Interviewer: The target is the chaperone-modulator protein CbpM: MIVLDEEEITLADLTRTCRVRTEWVMELVDEGVIEPRSHAGPQWRFSATSIVRIQKAQRLQSDLGVNVPGIALALQLLDRIDNLESRLRAASVRPELHDHDDD

The starting minibinder is: GRRRARRLRAELFARVRELLEEQGLPAMVELIGVLMRLYEEAKRDPELAREYIELLRVARAALRRAAPGVSERHLRRFFDGQAEDLRRRFA

Structure prediction before any mutation:
């Protein structure tokens, strides 16, 4: 069983898992789409959650035809949409703040 | 051919205008994709490139309005990057 929060994967493992070119992943790092946990040169290590981010980037590239700067911008907008939807969902299930009356 | 390209460009510009009028976050996501299509066309035509550079200014402003606090770095890299590239190509 893999503990995702503590699991780190190498650049080679990330590119193999996501079936993407190393150069493209490096562009994503340069643009800030994903961030390595270690900044020590060619031995970049990534959180396993980077896989999800790369998969989103792949879908944007496939669906919208965007370059890496366009991926970064689109992801930022999609993150805001997701955040707004999550806040709306949380608000609809929050407990009442008022005291309850016995009516 | 030229007729097909002219028709595609007109359709893309019309779609951009529609998305700019919608102004919501989902419209801005789609706008990024449509702008990429226009950028590829603009690389081949200096008259289109000049018109597109002006469109980029309008689109950047609309995106900033729709998403206050969006990274200025990302806006510069996408919008200014395209404009600078086109200016170099046709200088």

Designer: The structures and outcomes are all computed rather than measured, with each effect drawn from comparing predicted interfaces.

Interviewer: Is V29I in the binder bad news for binding?

Designer: No, the prediction is neutral. On binder helix 2, valine and isoleucine both rest against the target's L77 and L78, so the extra carbon seems to fit without adding anything. The starting design remains the parent, the one that trials build on.

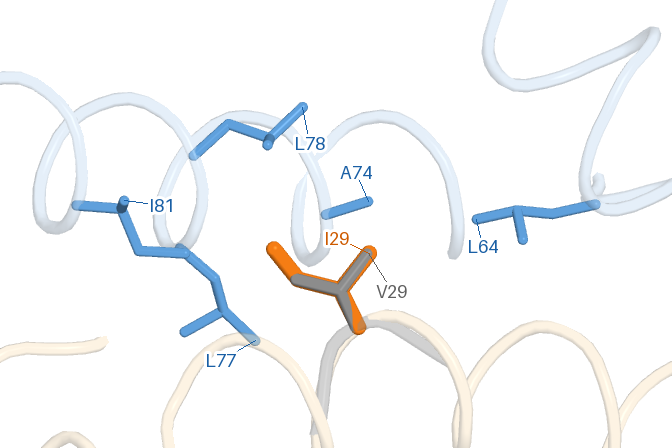
V29I near target L77 and L78, with the old side chain gray, the new one orange and target residues blue. Throughout, dashed lines are the polar contacts of just the one model drawn; some don't hold up in repeat predictions, and the text doesn't count them.

Interviewer: Would an L25I+V70L variant lose its grip on the target?

Designer: Yes, its predicted grip loosens. Binder position 25, on helix 2, keeps target I81 but trades R80 for L77. In a binder loop, L70 keeps target Q76 and also reaches L77, while binder L63 loses that residue. Crowding around target L77 is possible, but this trial can't separate the substitutions. Neither is kept.

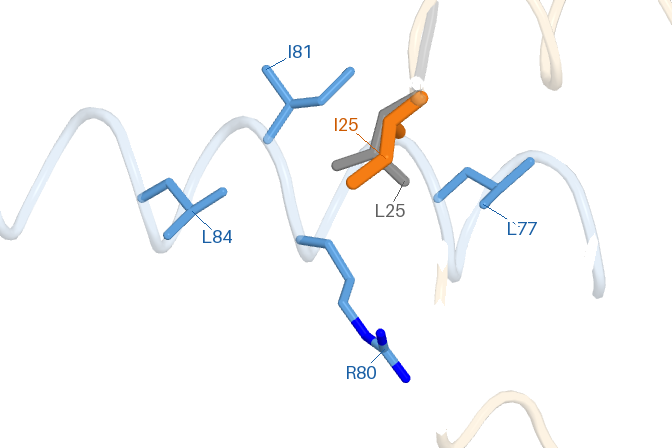
L25I with target L77, R80, I81 and L84.

Interviewer: Give me a call on L75K: keep, cut or indifferent?

Designer: Cut; modelled binding worsens. L75, on binder helix 4, lies against the target's L73, which the lysine only grazes. The likely cost is giving up a hydrophobic contact for a charged side chain that prefers water.

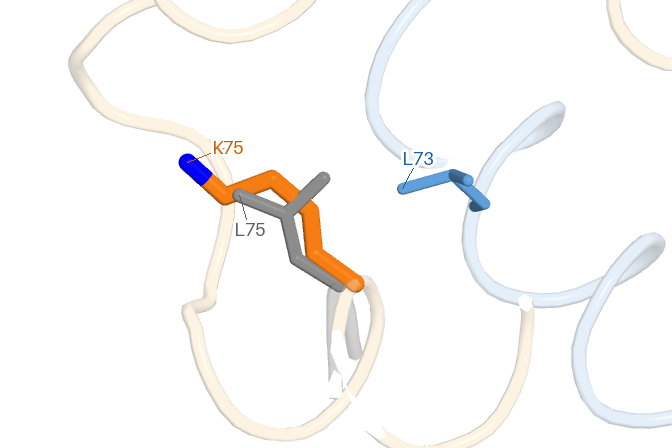
L75K with target L73.

Interviewer: How does G24T+H74T affect recognition of the target?

Designer: Predicted recognition improves greatly, and this becomes the parent. Binder loop position 24 has no lasting target contact either way. On helix 4, T74 gives up histidine's hydrogen bond to the target's E31 backbone, keeps target A72 and L73, and now nestles against Q76 while still hydrogen bonding to it.

Elsewhere, binder V70 gains target L73, and binder R73 forms a salt bridge with target D30. The binder's I32, M36 and L75 lose target G70, N67 and L73, respectively. A compact threonine may let the helix settle better, but replacing a flexible glycine could matter too, so the pair shares the credit.

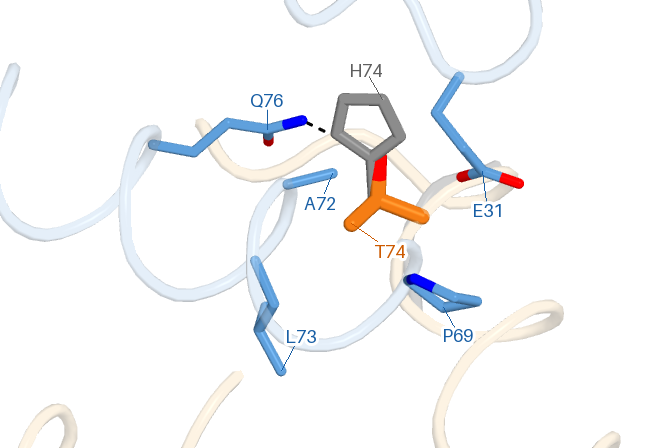
H74T with target E31, A72, L73 and Q76.

Interviewer: Frankly, is L25E bad news?

Designer: Yes, predicted binding suffers badly, so the parent stays. Like leucine, the glutamate lies against target R80 and I81, and it adds a salt bridge to R80. Binder M28 and V70 also gain target L77. My inference is that these gains can't repay the cost of putting a charge beside the hydrophobic I81.

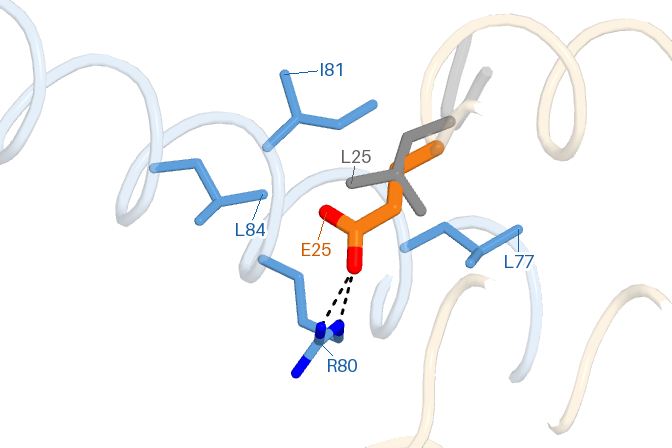
L25E with target L77, R80, I81 and L84.

Interviewer: If M36I+F79Y were made, would it lose grip?

Designer: Yes, its grip is expected to loosen sharply, and both are dropped. On binder helix 2, M36 touches G65 and V66 in a target loop, whereas isoleucine reaches only V66. On helix 4, Y79 leans on target L73, which phenylalanine only brushes. Isoleucine's shorter reach or tyrosine's polar hydroxyl could be responsible.

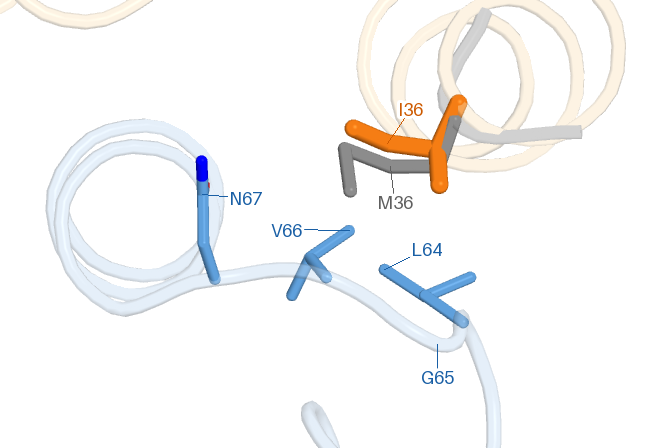
M36I with target L64, G65, V66 and N67.

Interviewer: What's your call on P26V+V70Y?

Designer: Cut; computed binding is far worse. Binder position 26 touches target I81 either way. Y70 keeps target L73 and Q76, and reaches L77, hydrogen bonding to its backbone. Binder M28 and L75 gain contacts too. However, target Q76 loses its hydrogen bonds to the binder's S71 backbone and T74, along with its snug fit against T74. The bulky ring may displace that arrangement, though losing proline could also alter helix 2.

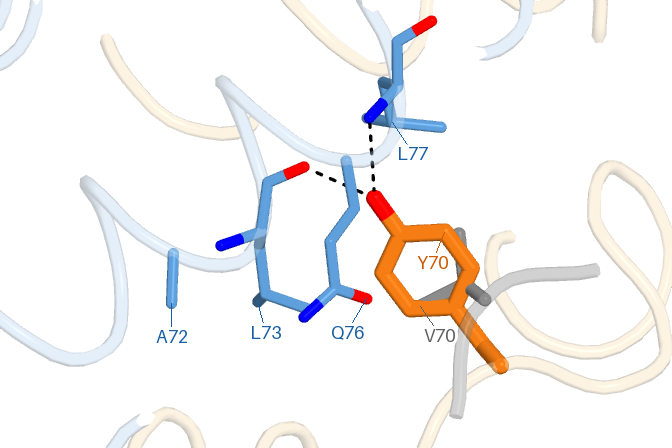
V70Y with target A72, L73, Q76 and L77.

Interviewer: Help me understand what I32V does to recognition.

Designer: Recognition improves in the prediction, and I32V joins the parent. On binder helix 2, isoleucine touches target L73 and A74, while valine keeps only L73. Meanwhile, binder M28 and V70 gain target L77, and binder M36 regains target N67. Trimming this side chain plausibly lets its neighbours sit closer to the target.

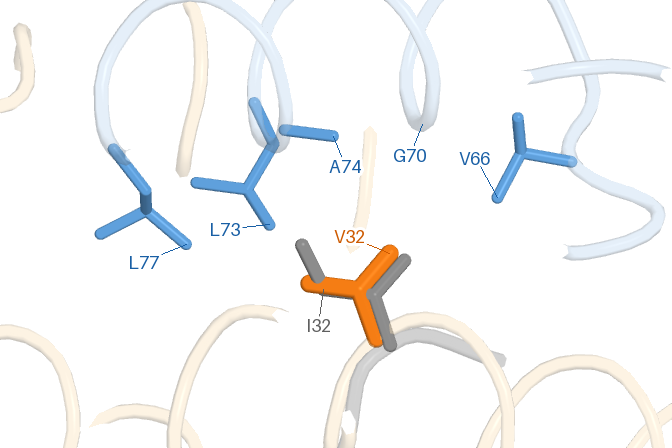
I32V with target G70, L73, A74 and L77.

Interviewer: Is Q82D bad news for binding?

Designer: Yes, predicted binding falls steeply, and it isn't kept. Neither residue at this helix 4 position holds a contact with the target. Binder V32 gains target G70, and binder T74 no longer rests against target Q76, but those shifts hardly explain so large a drop. Aspartate is a poor helix former, so the damage may lie within the binder.

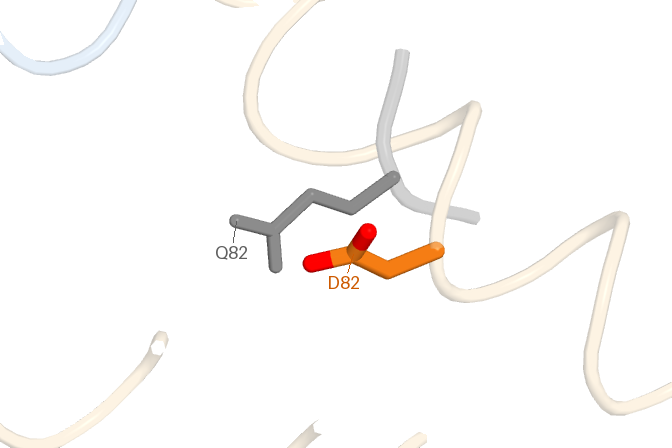
Q82D, with no target residue close enough to be drawn.

Interviewer: Would M36Q+Q82D loosen the parent's grip?

Designer: Yes, the modelled grip weakens, so the parent stands. Binder Q36 keeps target G65 and V66 but loses N67, which binder D82 now just skims. Binder V32 again gains target G70. The loss is milder than with Q82D alone, suggesting that glutamine partly offsets it, though the contacts don't show how.

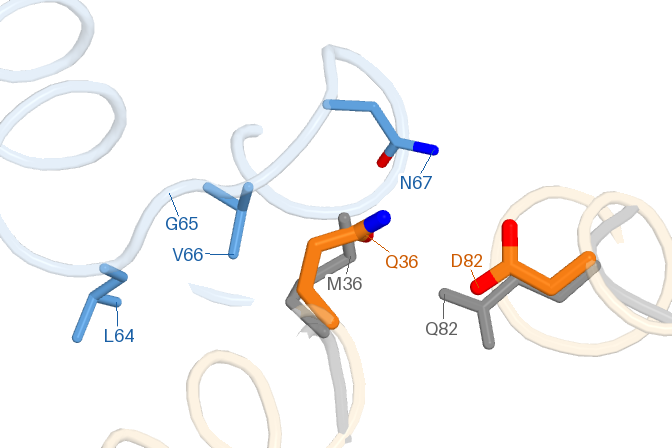
M36Q+Q82D with target L64, G65, V66 and N67.

Interviewer: Keep, cut or indifferent on V29I+M36Q?

Designer: Indifferent; predicted binding is flat, and the parent is unchanged. Binder I29 keeps target L77 and L78. Binder Q36 holds target V66 but loses G65 and N67, while binder V32 picks up target G70. Methionine's full spread across that loop appears dispensable, so lost reach alone is a weak explanation for the M36I+F79Y result.

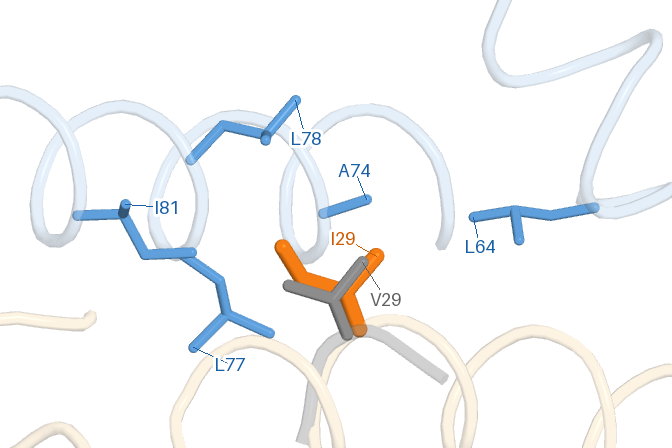
V29I with target A74, L77, L78 and I81.

Interviewer: What does L25I alone do to recognition?

Designer: Predicted recognition suffers, so leucine stays. Isoleucine retains target R80 and I81 and even adds L77, so the contacts give no clear cause. It branches right beside the backbone, which may suit this helical position less well. Taken with L25E, that suggests both shape and hydrophobicity matter here.

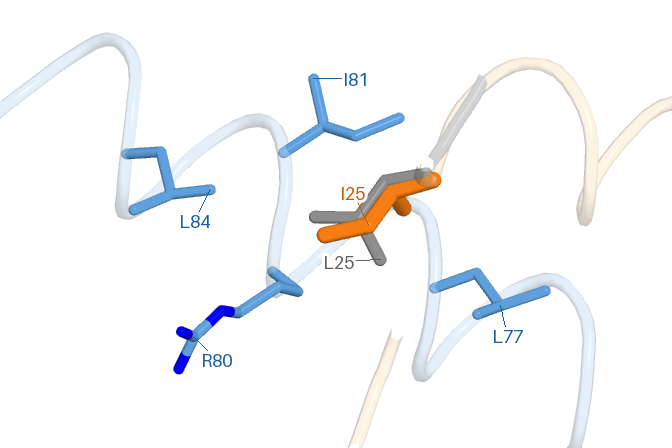
L25I with target L77, R80, I81 and L84.

Interviewer: Straight answer: is L25I+M36Q bad news?

Designer: Yes, computed binding drops, and neither is carried forward. Binder I25 again adds target L77 to R80 and I81, while binder Q36 keeps target G65 and V66 but lets go of N67. The result resembles L25I alone, making that substitution the likelier cause.

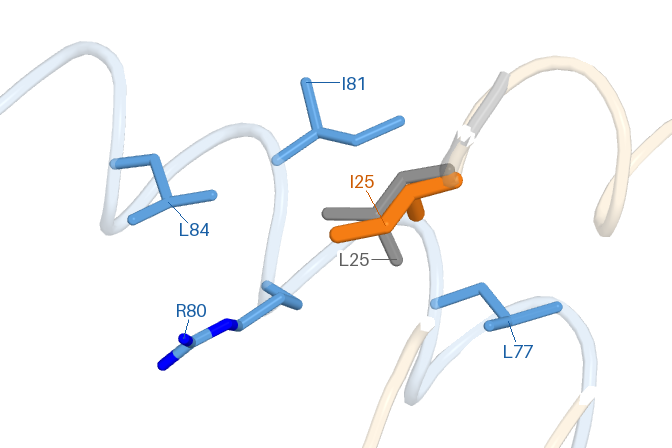
L25I beside target L77, R80, I81 and L84.

Interviewer: Would an R77H variant lose grip?

Designer: No, its expected grip is about the same, and the parent keeps arginine. On binder helix 4, R77 lies against target E31 and forms a salt bridge with it. Histidine stays against E31, makes a hydrogen bond instead, and also touches target P69. Those contacts apparently make up for the salt bridge.

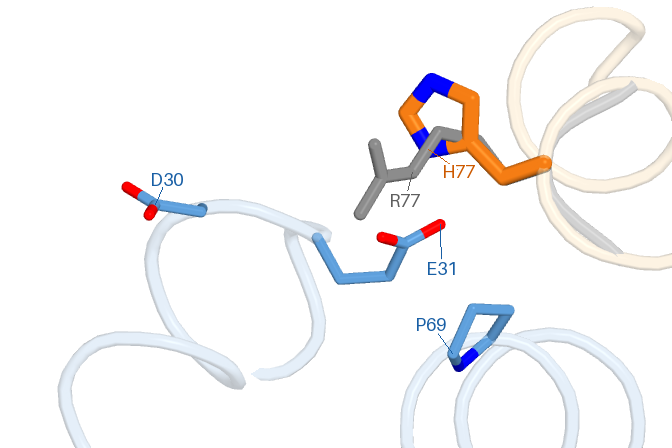
R77H with target D30, E31 and P69.

Interviewer: Give me your call on R7A+E51R.

Designer: Indifferent; modelled binding is level, so the parent stays. These positions, on binder helices 1 and 3, don't steadily engage the target before or after. That probably explains why removing one charge and reversing another matters so little.

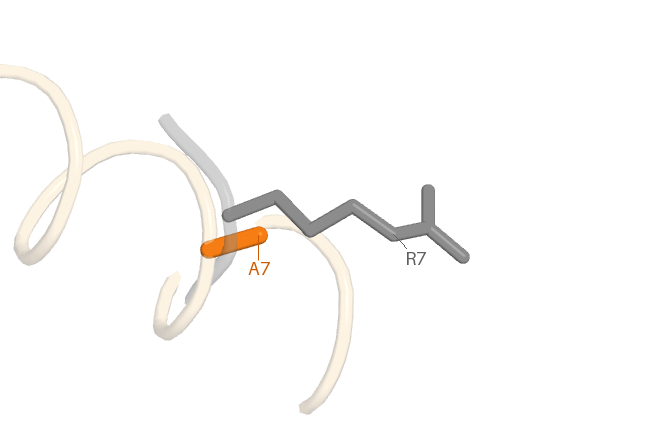
R7A, with no target residue close enough to be drawn.

Interviewer: How does L25I+A66V affect recognition?

Designer: Recognition is predicted to suffer, and the pair is dropped. Binder I25 once more adds target L77 to R80 and I81. Position 66, on binder helix 3, has no stable target contact with either side chain, while binder F79 gains target L73. L25I alone could account for the decline.

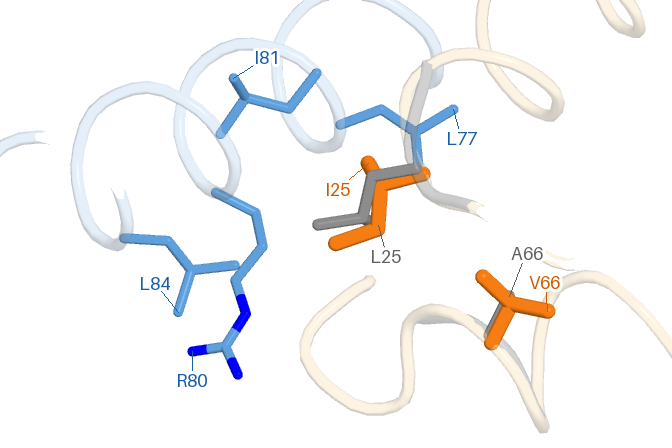
L25I+A66V with target L77, R80, I81 and L84.

Interviewer: Which design comes out best overall?

Designer: The one carrying G24T+H74T+I32V, which has a confidently modelled interface and far better predicted binding than the start: GRRRARRLRAELFARVRELLEEQTLPAMVELVGVLMRLYEEAKRDPELAREYIELLRVARAALRRAAPGVSERTLRRFFDGQAEDLRRRFA

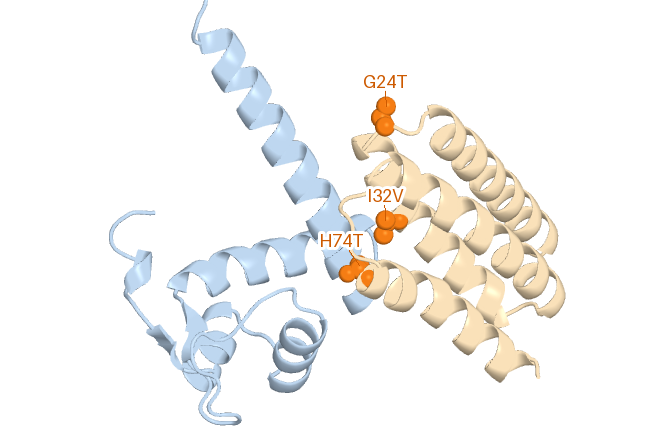
The whole final complex, with the target pale blue, the binder pale orange and side chains that differ from the start as orange spheres.

Interviewer: So what does this target want from a binder?

Designer: The predictions favor well-fitted hydrophobic side chains along the target's helical face of L73, L77, L78 and I81. Binder L25, P26, M28, V29, V32, L63 and V70 cover it, and F78 extends the patch to target P69 and G70. In the binder, leucine is preferred at 25 and valine over isoleucine at 32, while 29 accepts valine or isoleucine.

Around that patch, the favored design hydrogen bonds to target Q76 through the binder's S71 backbone and T74, a threonine assessed only together with T24. Binder R73 bonds to the backbone of target D30 and E31, and either arginine or histidine at binder 77 can engage E31. Binder 36 meets the target loop around V66, where methionine serves and glutamine seems tolerated.

The predictions disfavor glutamate or isoleucine at binder 25, lysine at 75 and aspartate at 82, as well as the pairs M36I+F79Y and P26V+V70Y. Extra contacts alone are a poor guide: a new salt bridge can accompany much weaker predicted binding, while a smaller side chain can improve it.